Side-chain requirements of a nanobody designed against an ABM domain protein

The target was an ABM domain-containing protein from Kitasatospora phosalacinea: MINFITTFTLRGDDAEAFEQLFKEHTEFMSAQPGFLGFRMLKSLSKPGSYVNVGVWADGAAHRAAVSTPEFTSHVRAMSPYVEVTADLYTEIASHTPTAD

The starting binder was a nanobody: QVQLQESGGGLVQAGGSLRLSCTVSGRSLDDLTLGWFRQAAGKGREFVAAMTFLITLEYHTDSVKGRFTISKDSAKNTMYLQMNSLKPEDTAVYYCAHLRPGGDPPIPEHYGNWGQGTQVTVSS

Here is the predicted structure of the unmutated complex.
């Protein structure tokens, strides 16, 4: 499993437009082979700052998805509203506490 | 139609640095995934690094991780490969290429529009 972590920074004030375009993008990404889920996070302290954590089965699945014309089209539609950077991470530790 | 031209190769001492350029014609590099490959004498083309420019996502082979980085100048429609801490085994002809839609960045057969290549020679 790999984590595709993307940082978004609003260029202006139109968070609603960005968030709607991001929703459409996640609908595309969720249909791709090897997609395992995502979390879209808003900063508590920095207005207009977001992080998405997308989980993929492997690097080949992620690379195939981001190489599609559809991926490019969705990211291009968001680019007037946000600056985007991204990186890939392997998980080295995780723990989910149980109530019992 | 995408056309690519490499430049910036040369002779450098081990431990030194060199910056290669790949100038793009026909399309904005910001819409592309471009890769760097290298070919040592008598060997096939080896993946070095690639970038999907819309999201600034870099890919590297393990042997260059931490030493080579991709950057761009959008006004010049040019990708760069910054090569630091060079080793004699980095000696090769370096090529840039355009990843076809749906392609996998490390796979040379998934690329087209290859440049002519630029020689990098690292002396010991």
């Amino acid at each position: 499993m790999i984590n595709f972590i993307t940082t978004f920074t609003l260029r202006g004030d139109d968070a609603e437009a960005f968030e709607q375009l991001f929703k459409e993008h996640t609908e595309f990404m969720s249909a791709q082979p090897g997609f395992l889920g995502f979390r879209m996070l808003k900063s508590l302290s920095k207005p207009g700052s977001y992080v998405n954590v997308g989980v993929w089965a492997d690097g080949a699945a992620h690379r195939a998805a981001v190489s599609t014309p559809e991926f490019t089209s969705h990211v291009r539609a968001m680019s007037p509203y946000v600056e985007v950077t991204a990186d890939l991470y392997t998980e080295i530790a995780s723990h989910t506490p149980t109530a019992d | 139609q995408v056309q690519l031209q490499e430049s910036g190769g040369g002779l450098v001492q081990a431990g030194g640095s060199l910056r290669l350029s790949c100038t793009v014609s026909g399309r904005s590099l910001d819409d592309l995934t471009l890769g760097w490959f290298r070919q040592a004498a008598g060997k096939g083309r080896e993946f070095v690094a690639a970038m999907t420019f819309l999201i600034t996502l870099e890919y590297h082979t393990d042997s260059v991780k931490g030493r080579f980085t991709i950057s761009k100048d959008s006004a010049k429609n040019t990708m760069y490969l910054q090569m630091n801490s060079l080793k004699p085994e980095d000696t090769a002809v370096y090529y840039c290429a355009h990843l076809r839609p749906g392609g996998d960045p490390p796979i040379p057969e998934h690329y087209g529009n290859w440049g002519q290549g630029t020689q990098v020679t690292v002396s010991s």

Residues were numbered sequentially along each chain. The target site comprised a helical region running from His62 to Arg76 and a strand surface formed by Phe4 and Val84 to Leu88. No experiments underlie these structures or binding outcomes; all were predictions. Each mutant was made from and compared with the current lead, initially the starting nanobody, which could not be placed reliably on the target.

The first mutant, I55V, shortened a CDR2 residue that had no assignable contacts. Given this substitution, the model expected diminished binding. The mutant also lacked a reliable placement, so contacts could not explain the loss.

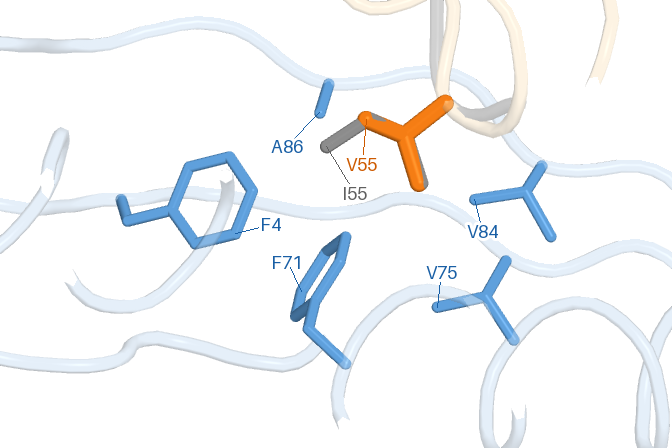
I55V with target Phe4, Phe71, Val75, Val84 and Ala86, showing the old side chain in gray, the new in orange and target residues in blue. Only one of the repeated predictions is pictured each time, with dashes for its possible hydrogen bonds; the text goes by what most predictions agree on, which may be fewer bonds.

T52I/T56K replaced two CDR2 threonines, likewise without defined partners. Much tighter binding was computed, and this mutant became the current lead. Binder Ile52 grazed target Val66, and Lys56 formed a salt bridge with target Glu83. Added nonpolar surface and charge pairing may both have helped settle the loop, but neither substitution was tested alone.

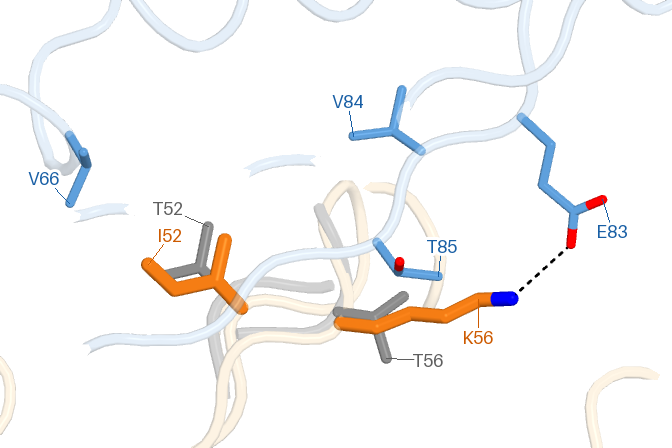
T52I/T56K with target Val66, Glu83, Val84 and Thr85.

L99Y altered a CDR3 leucine in marginal contact with target Ser67. The prediction was that it greatly weakened binding. No dependable complex emerged, perhaps because the larger ring disturbed the base of CDR3.

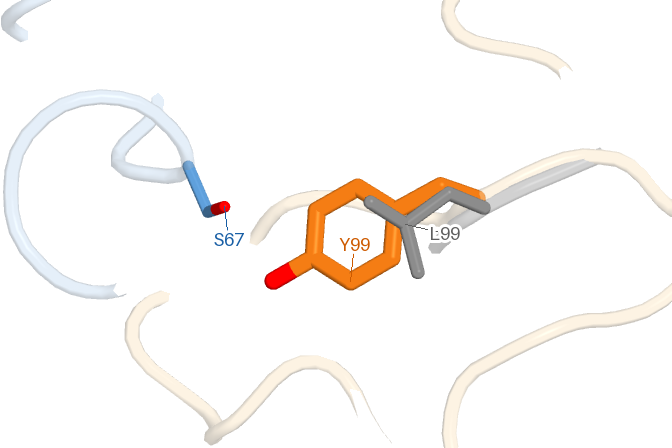
L99Y beside target Ser67.

L57V shortened a CDR2 leucine that rested against target Ala86, Asp87 and Leu88. With valine there, binding was expected to be greatly diminished. The binding mode became uncertain, suggesting that leucine's reach toward the strand mattered.

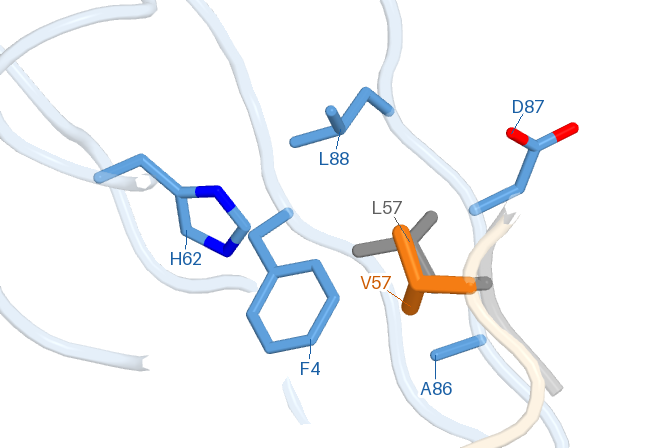
L57V with target Phe4, His62 and Ala86 to Leu88.

L57Q/G102S changed the same leucine together with CDR3 Gly102, whose backbone hydrogen-bonded to that of target Ser67. The calculation gave much weaker binding and no settled orientation. A polar amide probably suited the leucine's site poorly, although the serine could also have contributed.

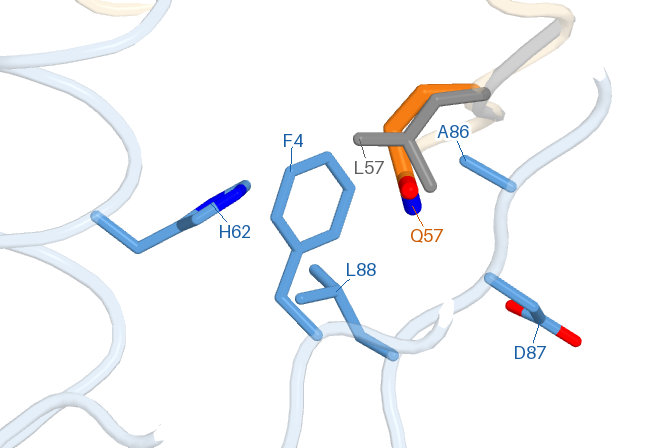
L57Q superimposed on the current lead's pose, with target Phe4, His62 and Ala86 to Leu88.

L54K put a charge in place of a CDR2 leucine lying against target Val75. It was predicted to weaken binding severely. The nanobody could no longer be positioned with confidence, plausibly reflecting the cost of bringing a charge against a nonpolar patch near target Arg76.

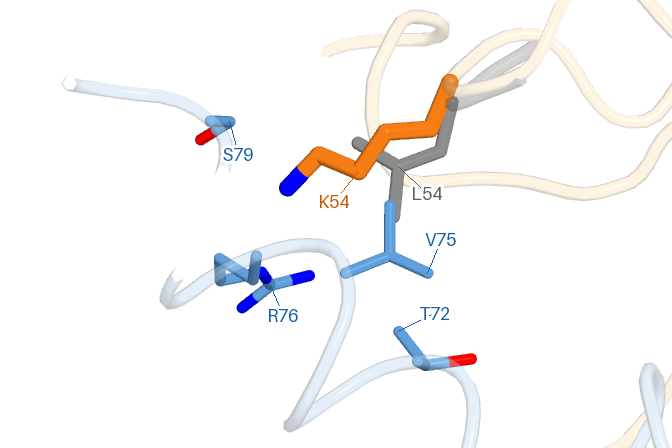
L54K superimposed on the current lead's pose, with target Thr72, Val75, Arg76 and Ser79.

I52F/L54I changed the binder residues touching target Val66 and Val75, respectively. For this pair, the model expected diminished binding. Yet Phe52 contacted target Val66 and Ser67, and Ile54 met target Thr72, Val75 and Arg76. Touching more residues evidently did not ensure a better fit, and the contacts left the decline unexplained.

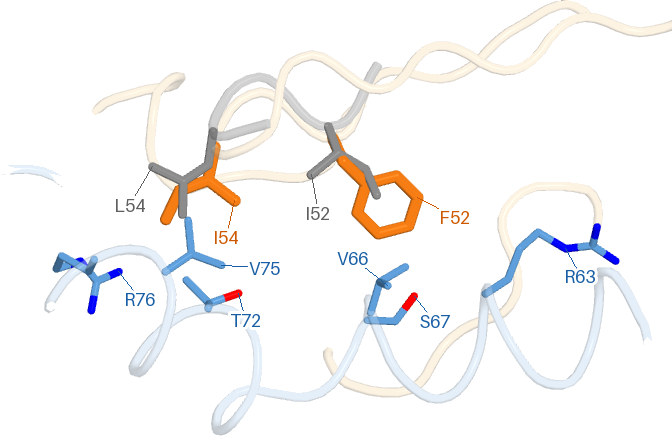
I52F/L54I with target Val66, Ser67, Thr72, Val75 and Arg76.

R27Q neutralized a CDR1 arginine close to the similarly charged target Arg76. Computed binding was essentially unaltered, and the substitution was not retained. Gln27 had no persistent target contact, so any repulsion it relieved had probably been minor.

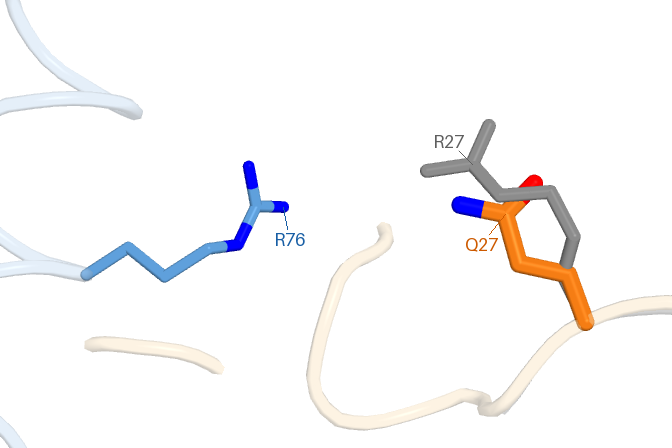
R27Q with target Arg76.

I55F enlarged a residue that, in the current lead, nestled among target Phe4, Phe71, Val75, Val84 and Ala86 and shared a backbone hydrogen bond with Ala86. The prediction was that it greatly weakened binding. Phe55 kept the hydrogen bond and reached target Val66, but no longer packed against Ala86. This hydrophobic pocket appeared to select for shape as well as nonpolar character.

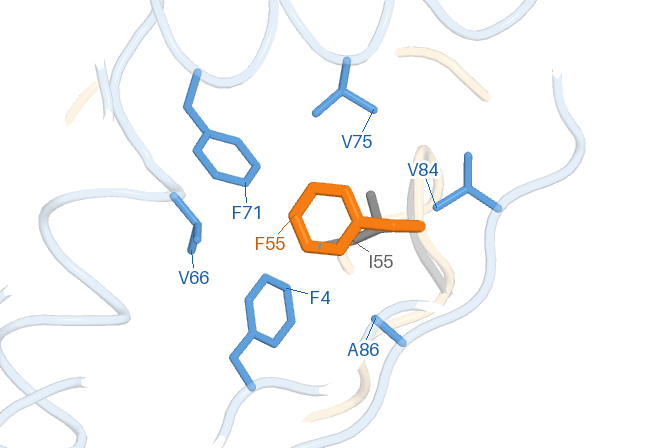
I55F among target Phe4, Val66, Phe71, Val75, Val84 and Ala86.

I55W/L57S replaced both that pocket isoleucine and the leucine covering target Ala86 to Leu88. Given both substitutions, sharply diminished binding was expected. No credible placement remained. Tryptophan may have overfilled the pocket while serine left the strand uncovered, but their effects could not be separated.

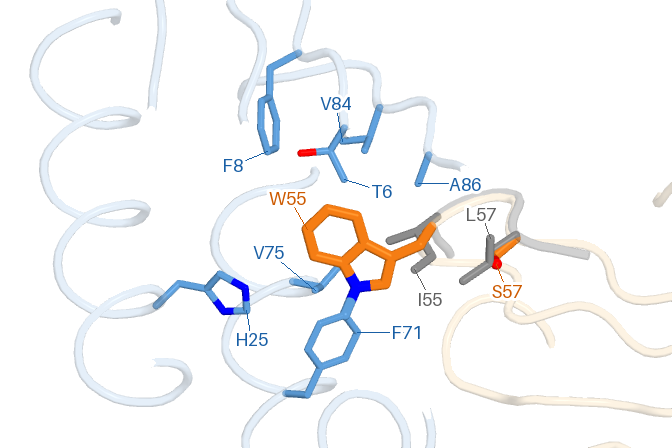
I55W/L57S with target Thr6, Phe8, His25, Phe71, Val75, Val84 and Ala86.

L54W/P105L altered the leucine on target Val75 and a CDR3 proline on target Arg63. Far weaker binding was computed, with an ill-defined complex. Either the bulky indole or the loss of proline's constraint on the loop could have been responsible.

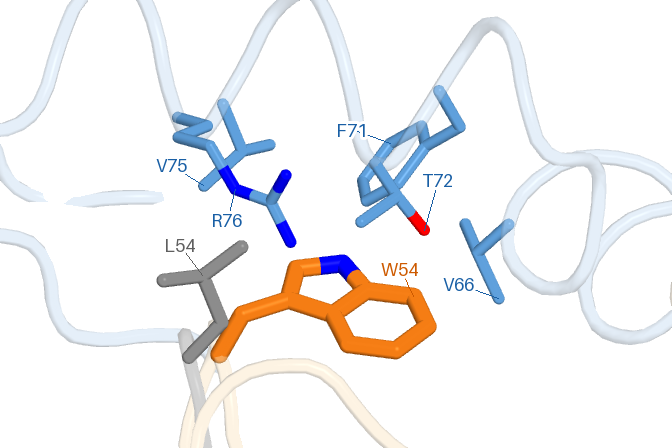
L54W with target Val66, Phe71, Thr72, Val75 and Arg76.

L54Y changed only the leucine contacting target Val75. It was predicted to weaken binding greatly, and the orientation was again unresolved. Together with the other substitutions here, this suggested a preference for a nonpolar side chain of leucine's size and shape.

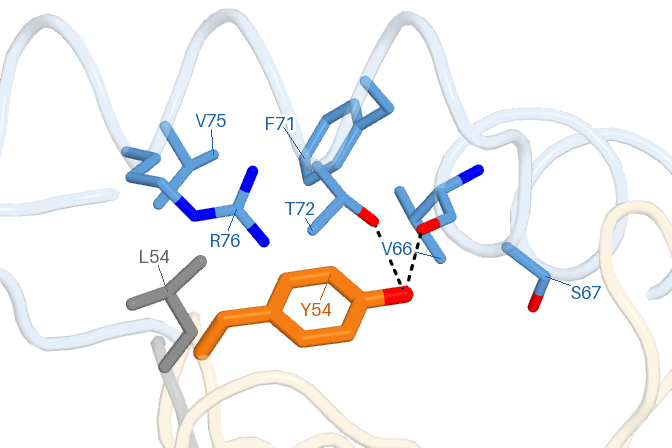
L54Y with target Val66, Ser67, Phe71, Thr72, Val75 and Arg76.

G102N added a side chain to the glycine bonded to the backbone of target Ser67. Here the model expected improved binding, and the mutant became the current lead. Asn102 kept that hydrogen bond without gaining a partner, so contacts did not explain the improvement. Asparagine may have restrained the loop while tolerating a glycine-like turn.

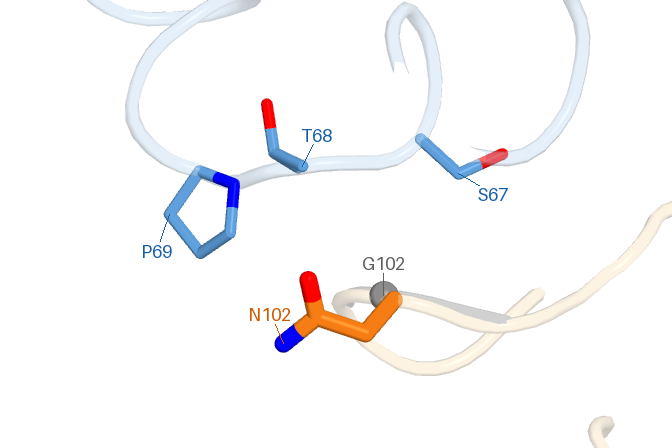
G102N beside target Ser67, Thr68 and Pro69.

P106Y replaced another CDR3 proline that leaned on target Arg63. Tighter binding was computed, and the substitution joined the current lead. Tyr106 contacted the same arginine. An aromatic face can pair favorably with a guanidinium group, although such stacking was not established here.

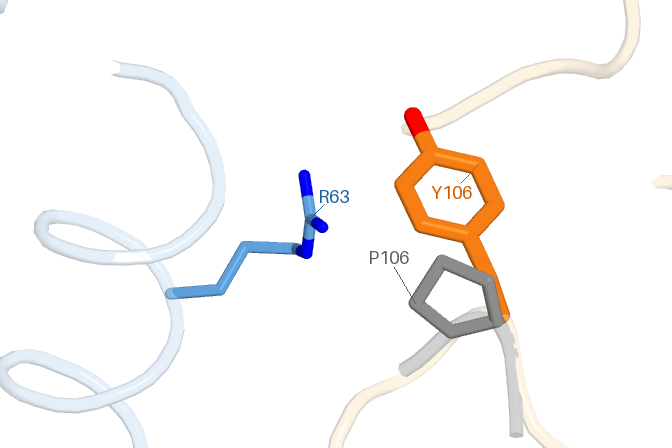
P106Y beside target Arg63.

L57V was then revisited in this background, where binder Leu57 still lay across target Ala86, Asp87 and Leu88. The prediction was again much weaker binding. Val57 touched target Phe4 and Ala86, while binder Ile55 lost its packing against target Val84 and Ala86. The shorter, beta-branched residue thus seemed to disturb the neighboring pocket as well as its own site.

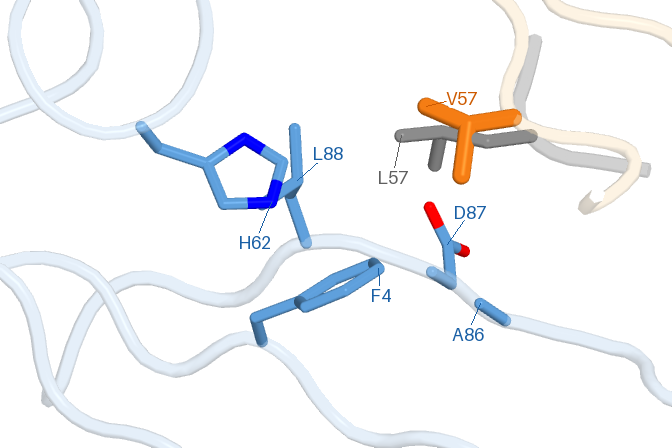
L57V in the later background, with target Phe4, His62 and Ala86 to Leu88.

N102L exchanged the asparagine bonded to target Ser67 for a nonpolar residue of similar size. Given leucine, the model expected diminished binding. Leu102 preserved the backbone bond and added contact with target Thr68, but binder Gly103 lost its hydrogen bond to target Ser67. The new packing may have come at the expense of loop geometry.

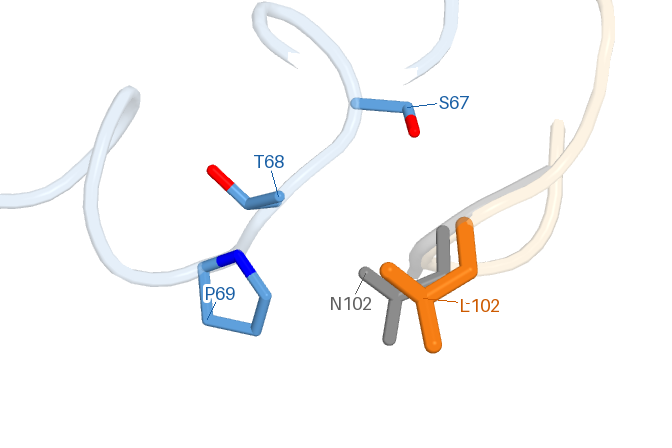
N102L beside target Ser67, Thr68 and Pro69.

The best design carried T52I/T56K/G102N/P106Y, had a confidently modelled interface and was predicted to bind far better than the starting nanobody: QVQLQESGGGLVQAGGSLRLSCTVSGRSLDDLTLGWFRQAAGKGREFVAAMIFLIKLEYHTDSVKGRFTISKDSAKNTMYLQMNSLKPEDTAVYYCAHLRPNGDPYIPEHYGNWGQGTQVTVSS

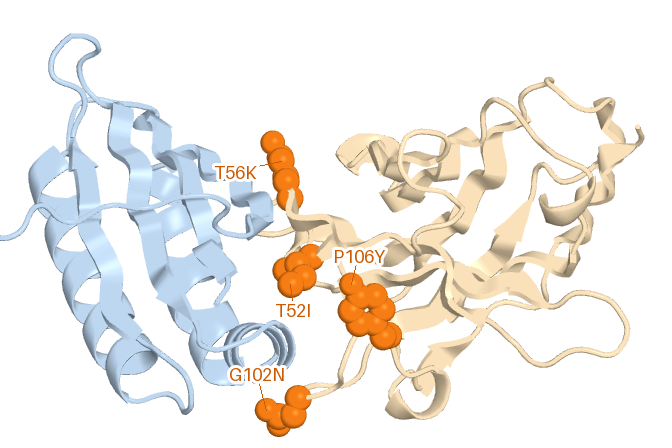
The final complex, with the target in pale blue, the binder in pale orange and side chains differing from the start as orange spheres.

Overall, the predictions favored an aliphatic CDR2 core. Binder Ile55 filled the pocket around target Phe4 and Phe71 and paired with the Ala86 backbone, Leu57 covered target Ala86 to Leu88, Leu54 met target Thr72 and Val75, and Ile52 met target Val66. Lys56 was favored jointly with Ile52, although its salt bridge was not among the final contacts.

Around this core, the favored contacts were more polar. Binder Asp31 and Asp104, neither of which was varied, formed salt bridges with target Arg76 and Arg63, respectively. Binder Tyr59, Pro105 and Tyr106 also gathered around Arg63, with tyrosine preferred to proline at 106. The backbones of binder Asn102 and Gly103 held target Ser67, with asparagine preferred to glycine or leucine at 102. The predictions argued against resizing binder Ile55, shortening Leu57, placing lysine or an aromatic ring at 54, introducing tyrosine at 99, or trading a loop hydrogen bond for extra nonpolar contact.